# A minibinder on the surface of ParE

The surface that the binder covered on ParE, a plasmid stabilization protein from Microbacteriaceae, combined a helical face bearing aromatic and small nonpolar side chains, an arginine-rich loop, and nearby strands. The binder was an 82-residue helical miniprotein. Every structure and binding outcome described here came from computation, not from experiment.

Target sequence: MYEITPPARADIVGILVASYDKFGWRVRDGYEELIATAIDAIVTDPIQIGVQEHPEFGLGIRAWHLRLSRDSVPADVRRIVTPRHIIFFREARDRVQILRVLHEAMSLPDQRY

Starting binder sequence: NEHNFDWDLSADDKIEVIEDFAELVEDKSRELYDIASSILETAKRKFAAASPEDQYEVAREGIRKLMQNPELKKLFIDYMNL

This is the structural model for those sequences.
Amino acid sequence: MYEITPPARADIVGILVASYDKFGWRVRDGYEELIATAIDAIVTDPIQIGVQEHPEFGLGIRAWHLRLSRDSVPADVRRIVTPRHIIFFREARDRVQILRVLHEAMSLPDQRY
Amino acid sequence: NEHNFDWDLSADDKIEVIEDFAELVEDKSRELYDIASSILETAKRKFAAASPEDQYEVAREGIRKLMQNPELKKLFIDYMNL
């Protein structure tokens, strides 16, 4: 079970709008499926290999880089060859909270959750 | 900076990036696509003929050639910043 926080929802919308504006619906749909695939991976095992701990950003904050799900998307969507966004999440109670979806070039020490 | 085109990508991923980018350019400009696809075909041929230790630089040079065209450079930076 998971939830997407309002800031994370805004992050995802921003990615999808920018993808569509710059490269069209196939790239947007590719990003949408990539993000969904990554969330499924996080929910399935939130401590799997590839998950990075980030306690400096808050208690229990973890990260999943979208590149780790790149090759797990269904074959019928456009694959994003070089994904550069990171999902930040934590476990709260009995669910995964998706906190942010940020581009790796945006310095994380200057970001708030 | 925008002029740094040694992104942390493998040699194979660099070739795949050039190929994917060329497909996206096709939807925007036939002229730019012709340039990008010519660069891609040259890079793929050199990559296939190169030894494993040379493939990284072959792929990197392909990206460098894309970035020599100002219009392709602008689009490629947008692509890499998605």

The binder's first helix faced target R70, R78 and R79 with acidic side chains and also reached target F23 and V27. Its fourth helix and C-terminus ran from target F23 to R84 and H103. Each round made one binder mutation in the running best, initially the starting design.

## The first and fourth helices

In round 1, where L24Y was made, the binder's predicted affinity fell steeply. The leucine, on the first helix, had packed against target F23, V27 and R78, whereas the tyrosine variant could not be placed on the target with confidence. A large, rigid ring may have been too much for that space.

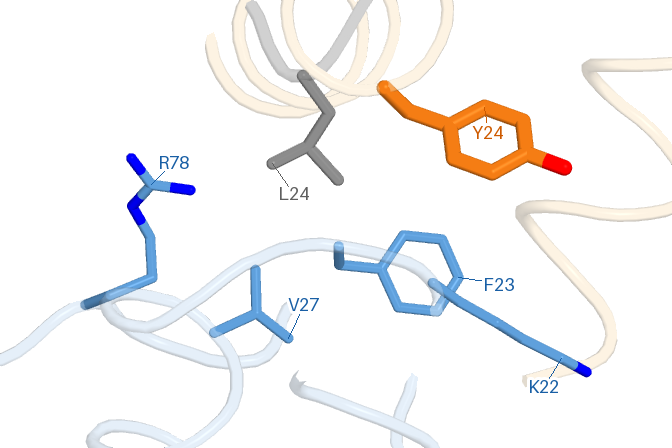
L24Y beside target K22, F23, V27 and R78, with the old side chain gray, the new one orange and target residues blue. Here and below, any dashes link polar atoms that lie close in one sampled model; only those that persist from model to model count as bonds in the text.

When E16S was applied in round 2, binding was predicted to weaken. This first-helix glutamate had formed a salt bridge with target R79 and rested against V81. Serine offered neither the charge nor the reach, which could explain why no reliable complex emerged.

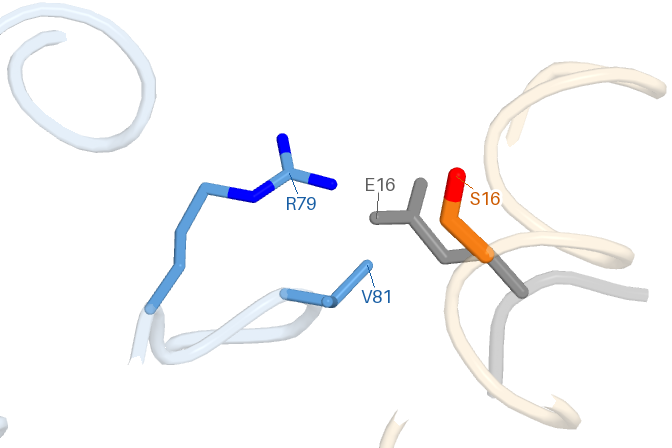
E16S with target R79 and V81.

As a variant of the running best, M80T was a weaker predicted binder in round 3. The methionine, near the end of the fourth helix, had lain against target T82 while its backbone hydrogen-bonded to R84. With threonine the binding mode became uncertain, perhaps because a side chain branching so near the backbone disturbed that arrangement.

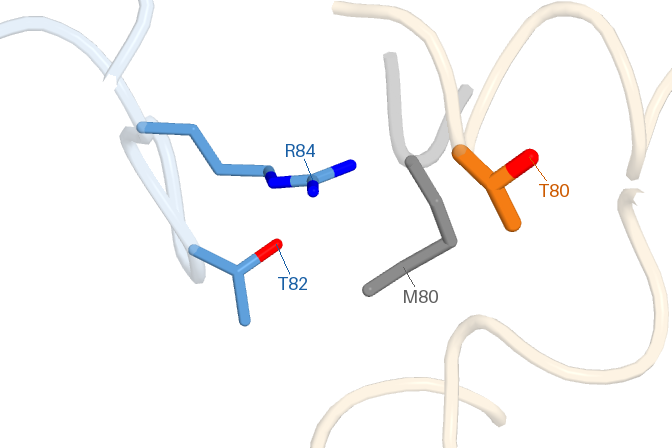
M80T with target T82 and R84.

Round 4 made L24F, and modelled affinity dropped sharply. The leucine's fit among target F23, V27 and R78 again gave way to an unreliable placement. Since phenylalanine lacks tyrosine's hydroxyl, the aromatic ring itself was the likely difficulty.

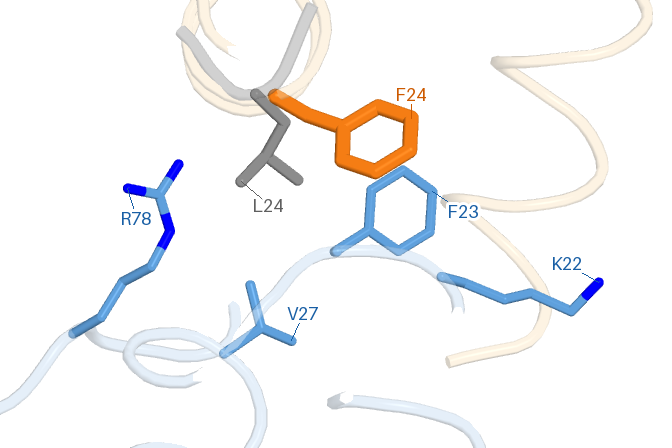
L24F laid onto the earlier design's pose, with target K22, F23, V27 and R78.

With D78G in round 5, the hold on the target was expected to loosen. The fourth-helix aspartate had paired with target K22 and touched F23, and the variant had no well-defined binding mode. Glycine removed the charge and also tends to destabilize helices, so either effect could have contributed.

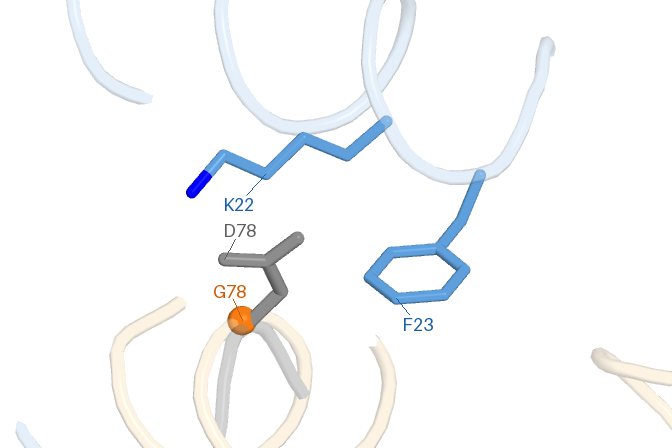
D78G with target K22 and F23.

## Polar contacts along the interface

E16R, in round 6, gave a weaker predicted binder than the running best. It put a positive charge where glutamate had met target R79 and V81, and the complex could not be modelled confidently. Together with the serine result, this suggested that the acid mattered here.

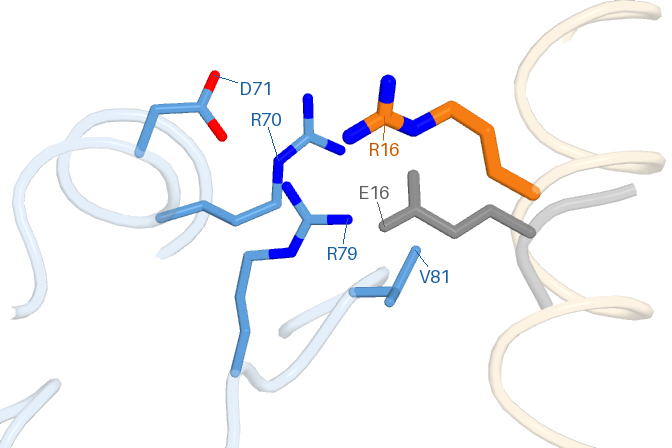
E16R with target R70, D71, R79 and V81.

Where N81D was made in round 7, predicted affinity was essentially preserved. The asparagine, at the end of the fourth helix, had made a backbone hydrogen bond to target H103. Aspartate only grazed target K22, R84 and H103, while binder M80 gained packing on R84. The added charge apparently found no firm partner, and the mutation was not kept.

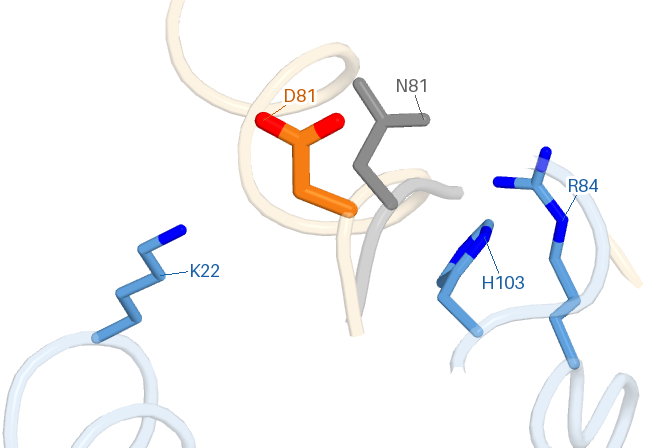
N81D with target K22, R84 and H103.

When E23L was applied in round 8, the modelled interaction weakened. The glutamate on the first helix had formed a salt bridge with target R78, which leucine could not do. The variant's placement was doubtful, consistent with this position needing a partner for arginine.

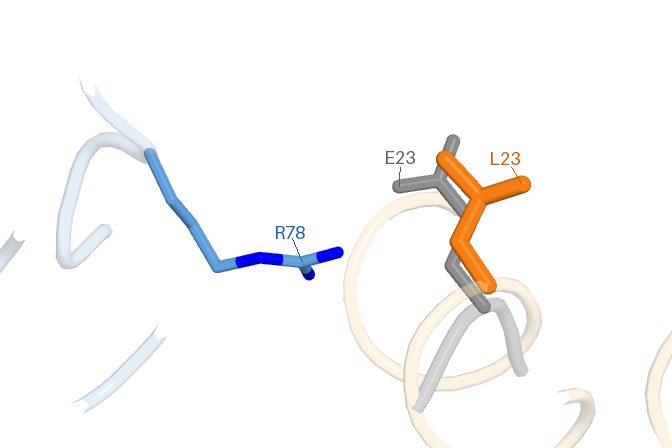
E23L with target R78.

Round 9's variant, K28D, was predicted to bind less well. The first-helix lysine had donated a hydrogen bond to the backbone of target K22 and packed against F23. Aspartate is too short to imitate that packing and cannot donate to a carbonyl, plausible reasons why no dependable complex was found.

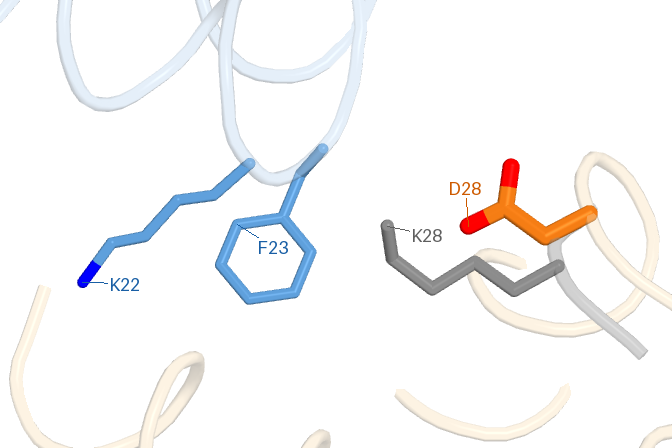
K28D with target K22 and F23.

## Around target V81 and T82

Where V17L was made in round 10, predicted affinity climbed. The first-helix valine had packed on target T82, yet leucine only brushed V81 and T82. Elsewhere, binder L9 met T82, binder L82 reached A18, and the backbone of binder M80 bonded to H103. Meanwhile binder L24 lost V27 and R78, and L82 lost its backbone bond to target Y31.

The benefit may have come from this resettling or from leucine's greater preference for helices, since its own contacts did not explain it. V17L became part of the running best.

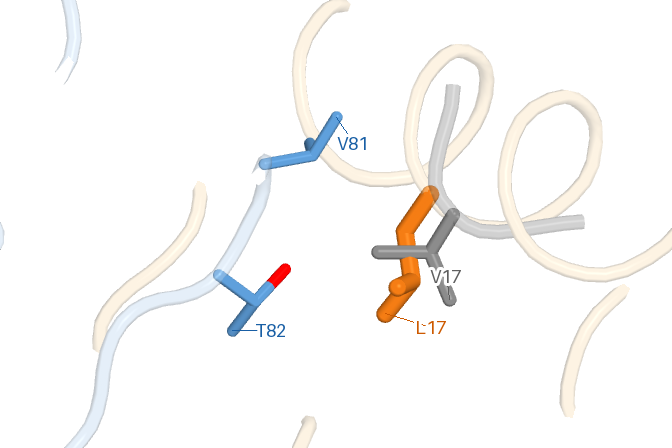
V17L with target V81 and T82.

When M80A was applied in round 11, binding was predicted to weaken greatly. Methionine had by then packed on target T82 and R84, with backbone bonds to R84 and H103, whereas alanine made only a backbone bond to T82. Binder D13 and E23 gained salt bridges and L17 gained packing, but binder D20, D78 and L82 lost packing. In this background, the methionine seemed to help seat the binder's C-terminal end.

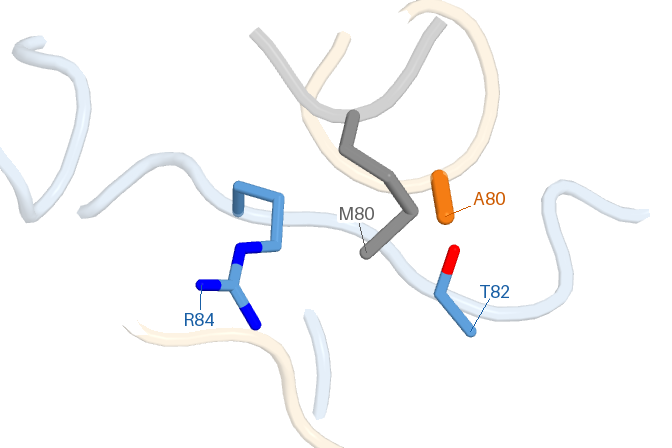
M80A with target T82 and R84.

As a variant of the running best, L9D was about equally effective in round 12's prediction. The leucine, in the loop before the first helix, had rested on target T82, while aspartate hardly reached R67. The binder shifted, bringing its F5 onto target I86, its L17 onto T82 and its L82 backbone to H85. These contacts may have offset the loss, and the running best kept leucine.

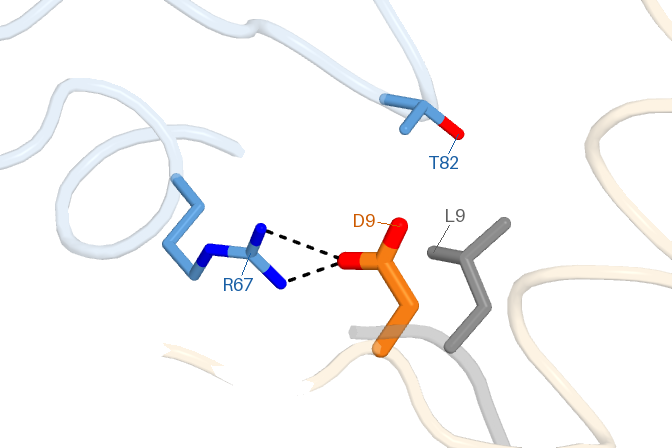
L9D with target R67 and T82.

In round 13, M80Y sent modelled affinity down steeply. Methionine's packing and backbone bonds around target T82, R84 and H103 were replaced by no trustworthy arrangement. A stiff ring probably could not lie where the flexible chain had.

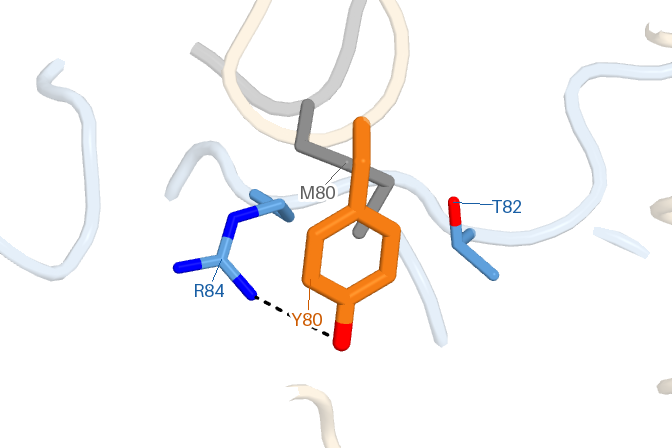
M80Y with target T82 and R84.

## The helical face around target F23

When L82F was applied in round 14, binding was predicted to strengthen. The binder's terminal leucine had touched target A18, S19, F23 and Y31. Phenylalanine kept these and added I15, K22 and H85, suggesting that it filled a broad hollow more completely.

Binder D13 also gained target R79 and V81, and L17 settled on V81. Binder D20 lost V81 and its backbone bond to R78, and M80 lost its bond to H103. L82F joined V17L in the running best.

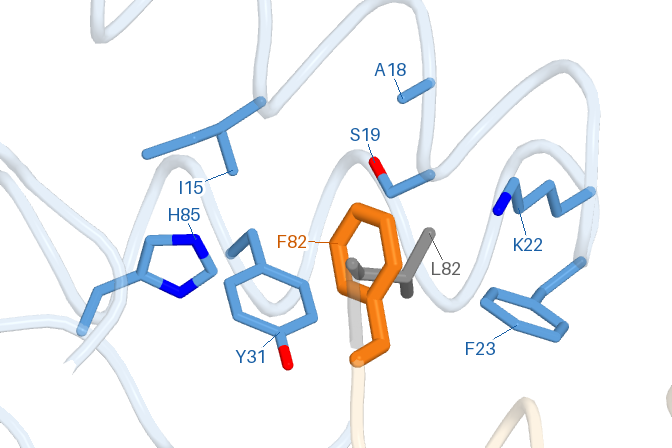
L82F with target I15, A18, S19, K22, F23, Y31 and H85.

L24I, in round 15, was a stronger predicted binder than the running best. Leucine at this stage packed only on target F23, while isoleucine reached both F23 and V27, although binder M80 lost a backbone bond to T82. Unlike the aromatic replacements, isoleucine changed the shape without adding bulk, which appeared to suit this spot. It was carried forward.

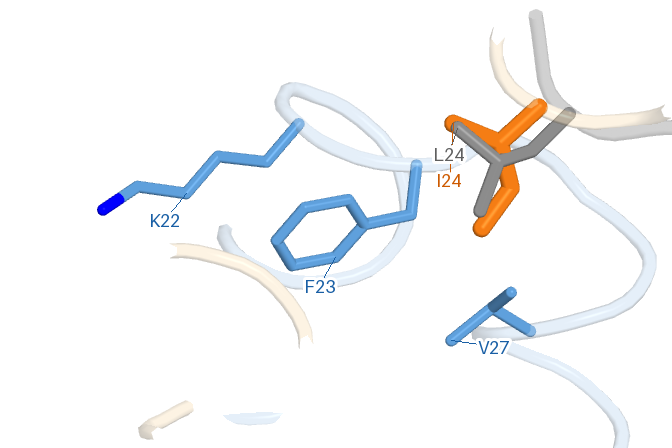
L24I with target K22, F23 and V27.

Where M80A was made again in round 16, predicted affinity held roughly steady. Alanine gave up methionine's packing on target T82 but retained the backbone bond to R84 and added one to T82. The contrast with round 11 suggested that binder F82, I24 or both now held the complex well enough for the methionine to be dispensable. With no gain, M80 stayed.

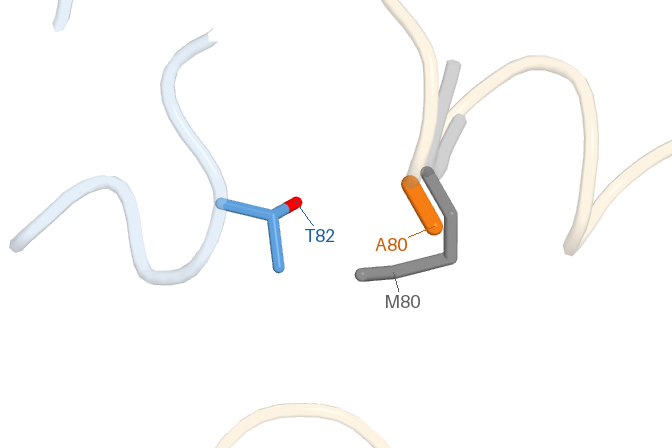
M80A with target T82.

When the reversion F82L was applied in round 17, the computed interaction weakened markedly. Leucine still touched target A18, S19, F23 and Y31 but no longer reached I15, K22 or H85. Binder L17 also lost packing on V81, as did binder E23 on R26. This supported the reading of the terminal ring as an anchor, and F82 remained.

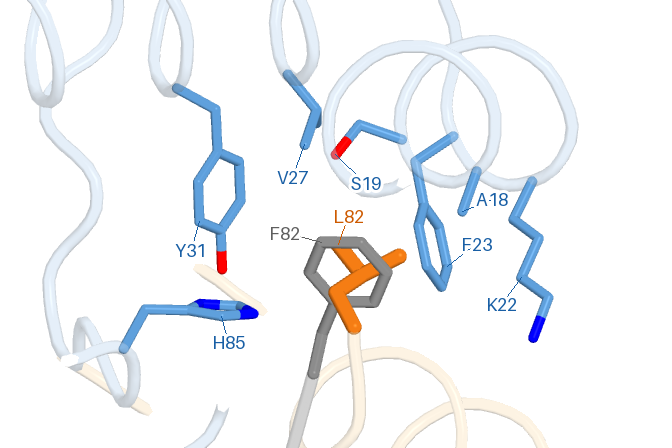
F82L with target A18, S19, K22, F23, V27, Y31 and H85.

## The third helix and the region of target R78

As a variant of the running best, D54E was predicted to bind about as well in round 18. Neither acid at this third-helix position made steady contact with the target, so little change was to be expected. The backbone of binder F82 gained a bond to target H103 without evident benefit, and the mutation was not retained.

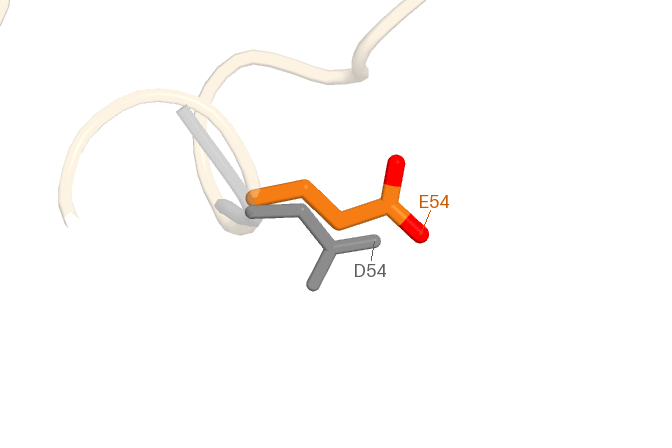
D54E, with no target residue close enough to be drawn.

Where D20F was made in round 19, predicted affinity fell sharply. The first-helix aspartate had packed against target R78 and formed a salt bridge with it. Phenylalanine touched R78 and V27, but binder I24 and Y79 both lost their packing on V27. New contacts from binder L75 to F23 and from the F82 backbone to H103 did not compensate. The ring seemed to sacrifice a charge pair while displacing its neighbors, and D20 stayed.

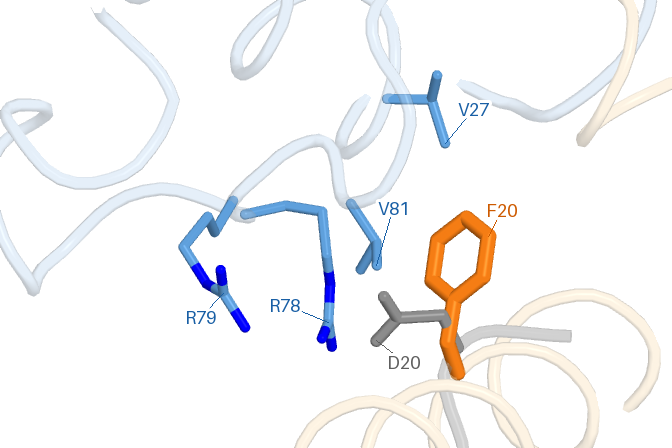
D20F with target V27, R78, R79 and V81.

## The whole interface

The best design overall was V17L+L24I+L82F. Its predicted binding was far better than that of the starting design, and its interface was modelled with confidence.

Final binder sequence: NEHNFDWDLSADDKIELIEDFAEIVEDKSRELYDIASSILETAKRKFAAASPEDQYEVAREGIRKLMQNPELKKLFIDYMNF

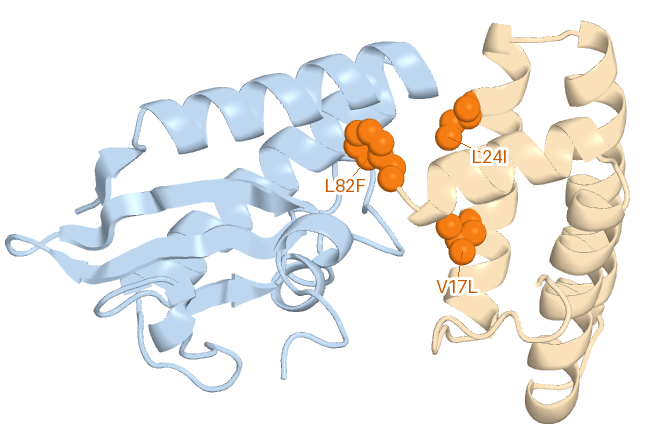
The final complex, with the target pale blue, the binder pale orange and the side chains that differ from the start as orange spheres.

The predictions favored nonpolar side chains matched in size to each part of the helical face. Binder position 82 did best with phenylalanine, spanning the hollow lined by target I15, F23, Y31 and H85. Position 24 called for a compact aliphatic residue, preferably isoleucine, against target F23 and V27, where binder Y79 also packed. Leucine was preferred to valine at position 17, beside target V81.

They also favored acids facing the arginines: binder E16 with target R79, D20 with R78, and E23 with R26 and R78. Binder D13 paired with R70 and R79, though it was never varied. Binder K28, bonded to the backbone of target K22, was worth keeping, as was binder D78 in the starting design. Binder positions 80 and 81 supplied backbone bonds to target R84 and H103. Methionine was the safest choice at 80, with alanine tolerated only once F82 and I24 were present.

The changes to avoid, by these predictions, were aromatic rings at binder positions 20, 24 and 80, threonine at 80, glycine at 78, loss of the acids at 16, 20 or 23, charge reversal at 28, and a return to leucine at 82.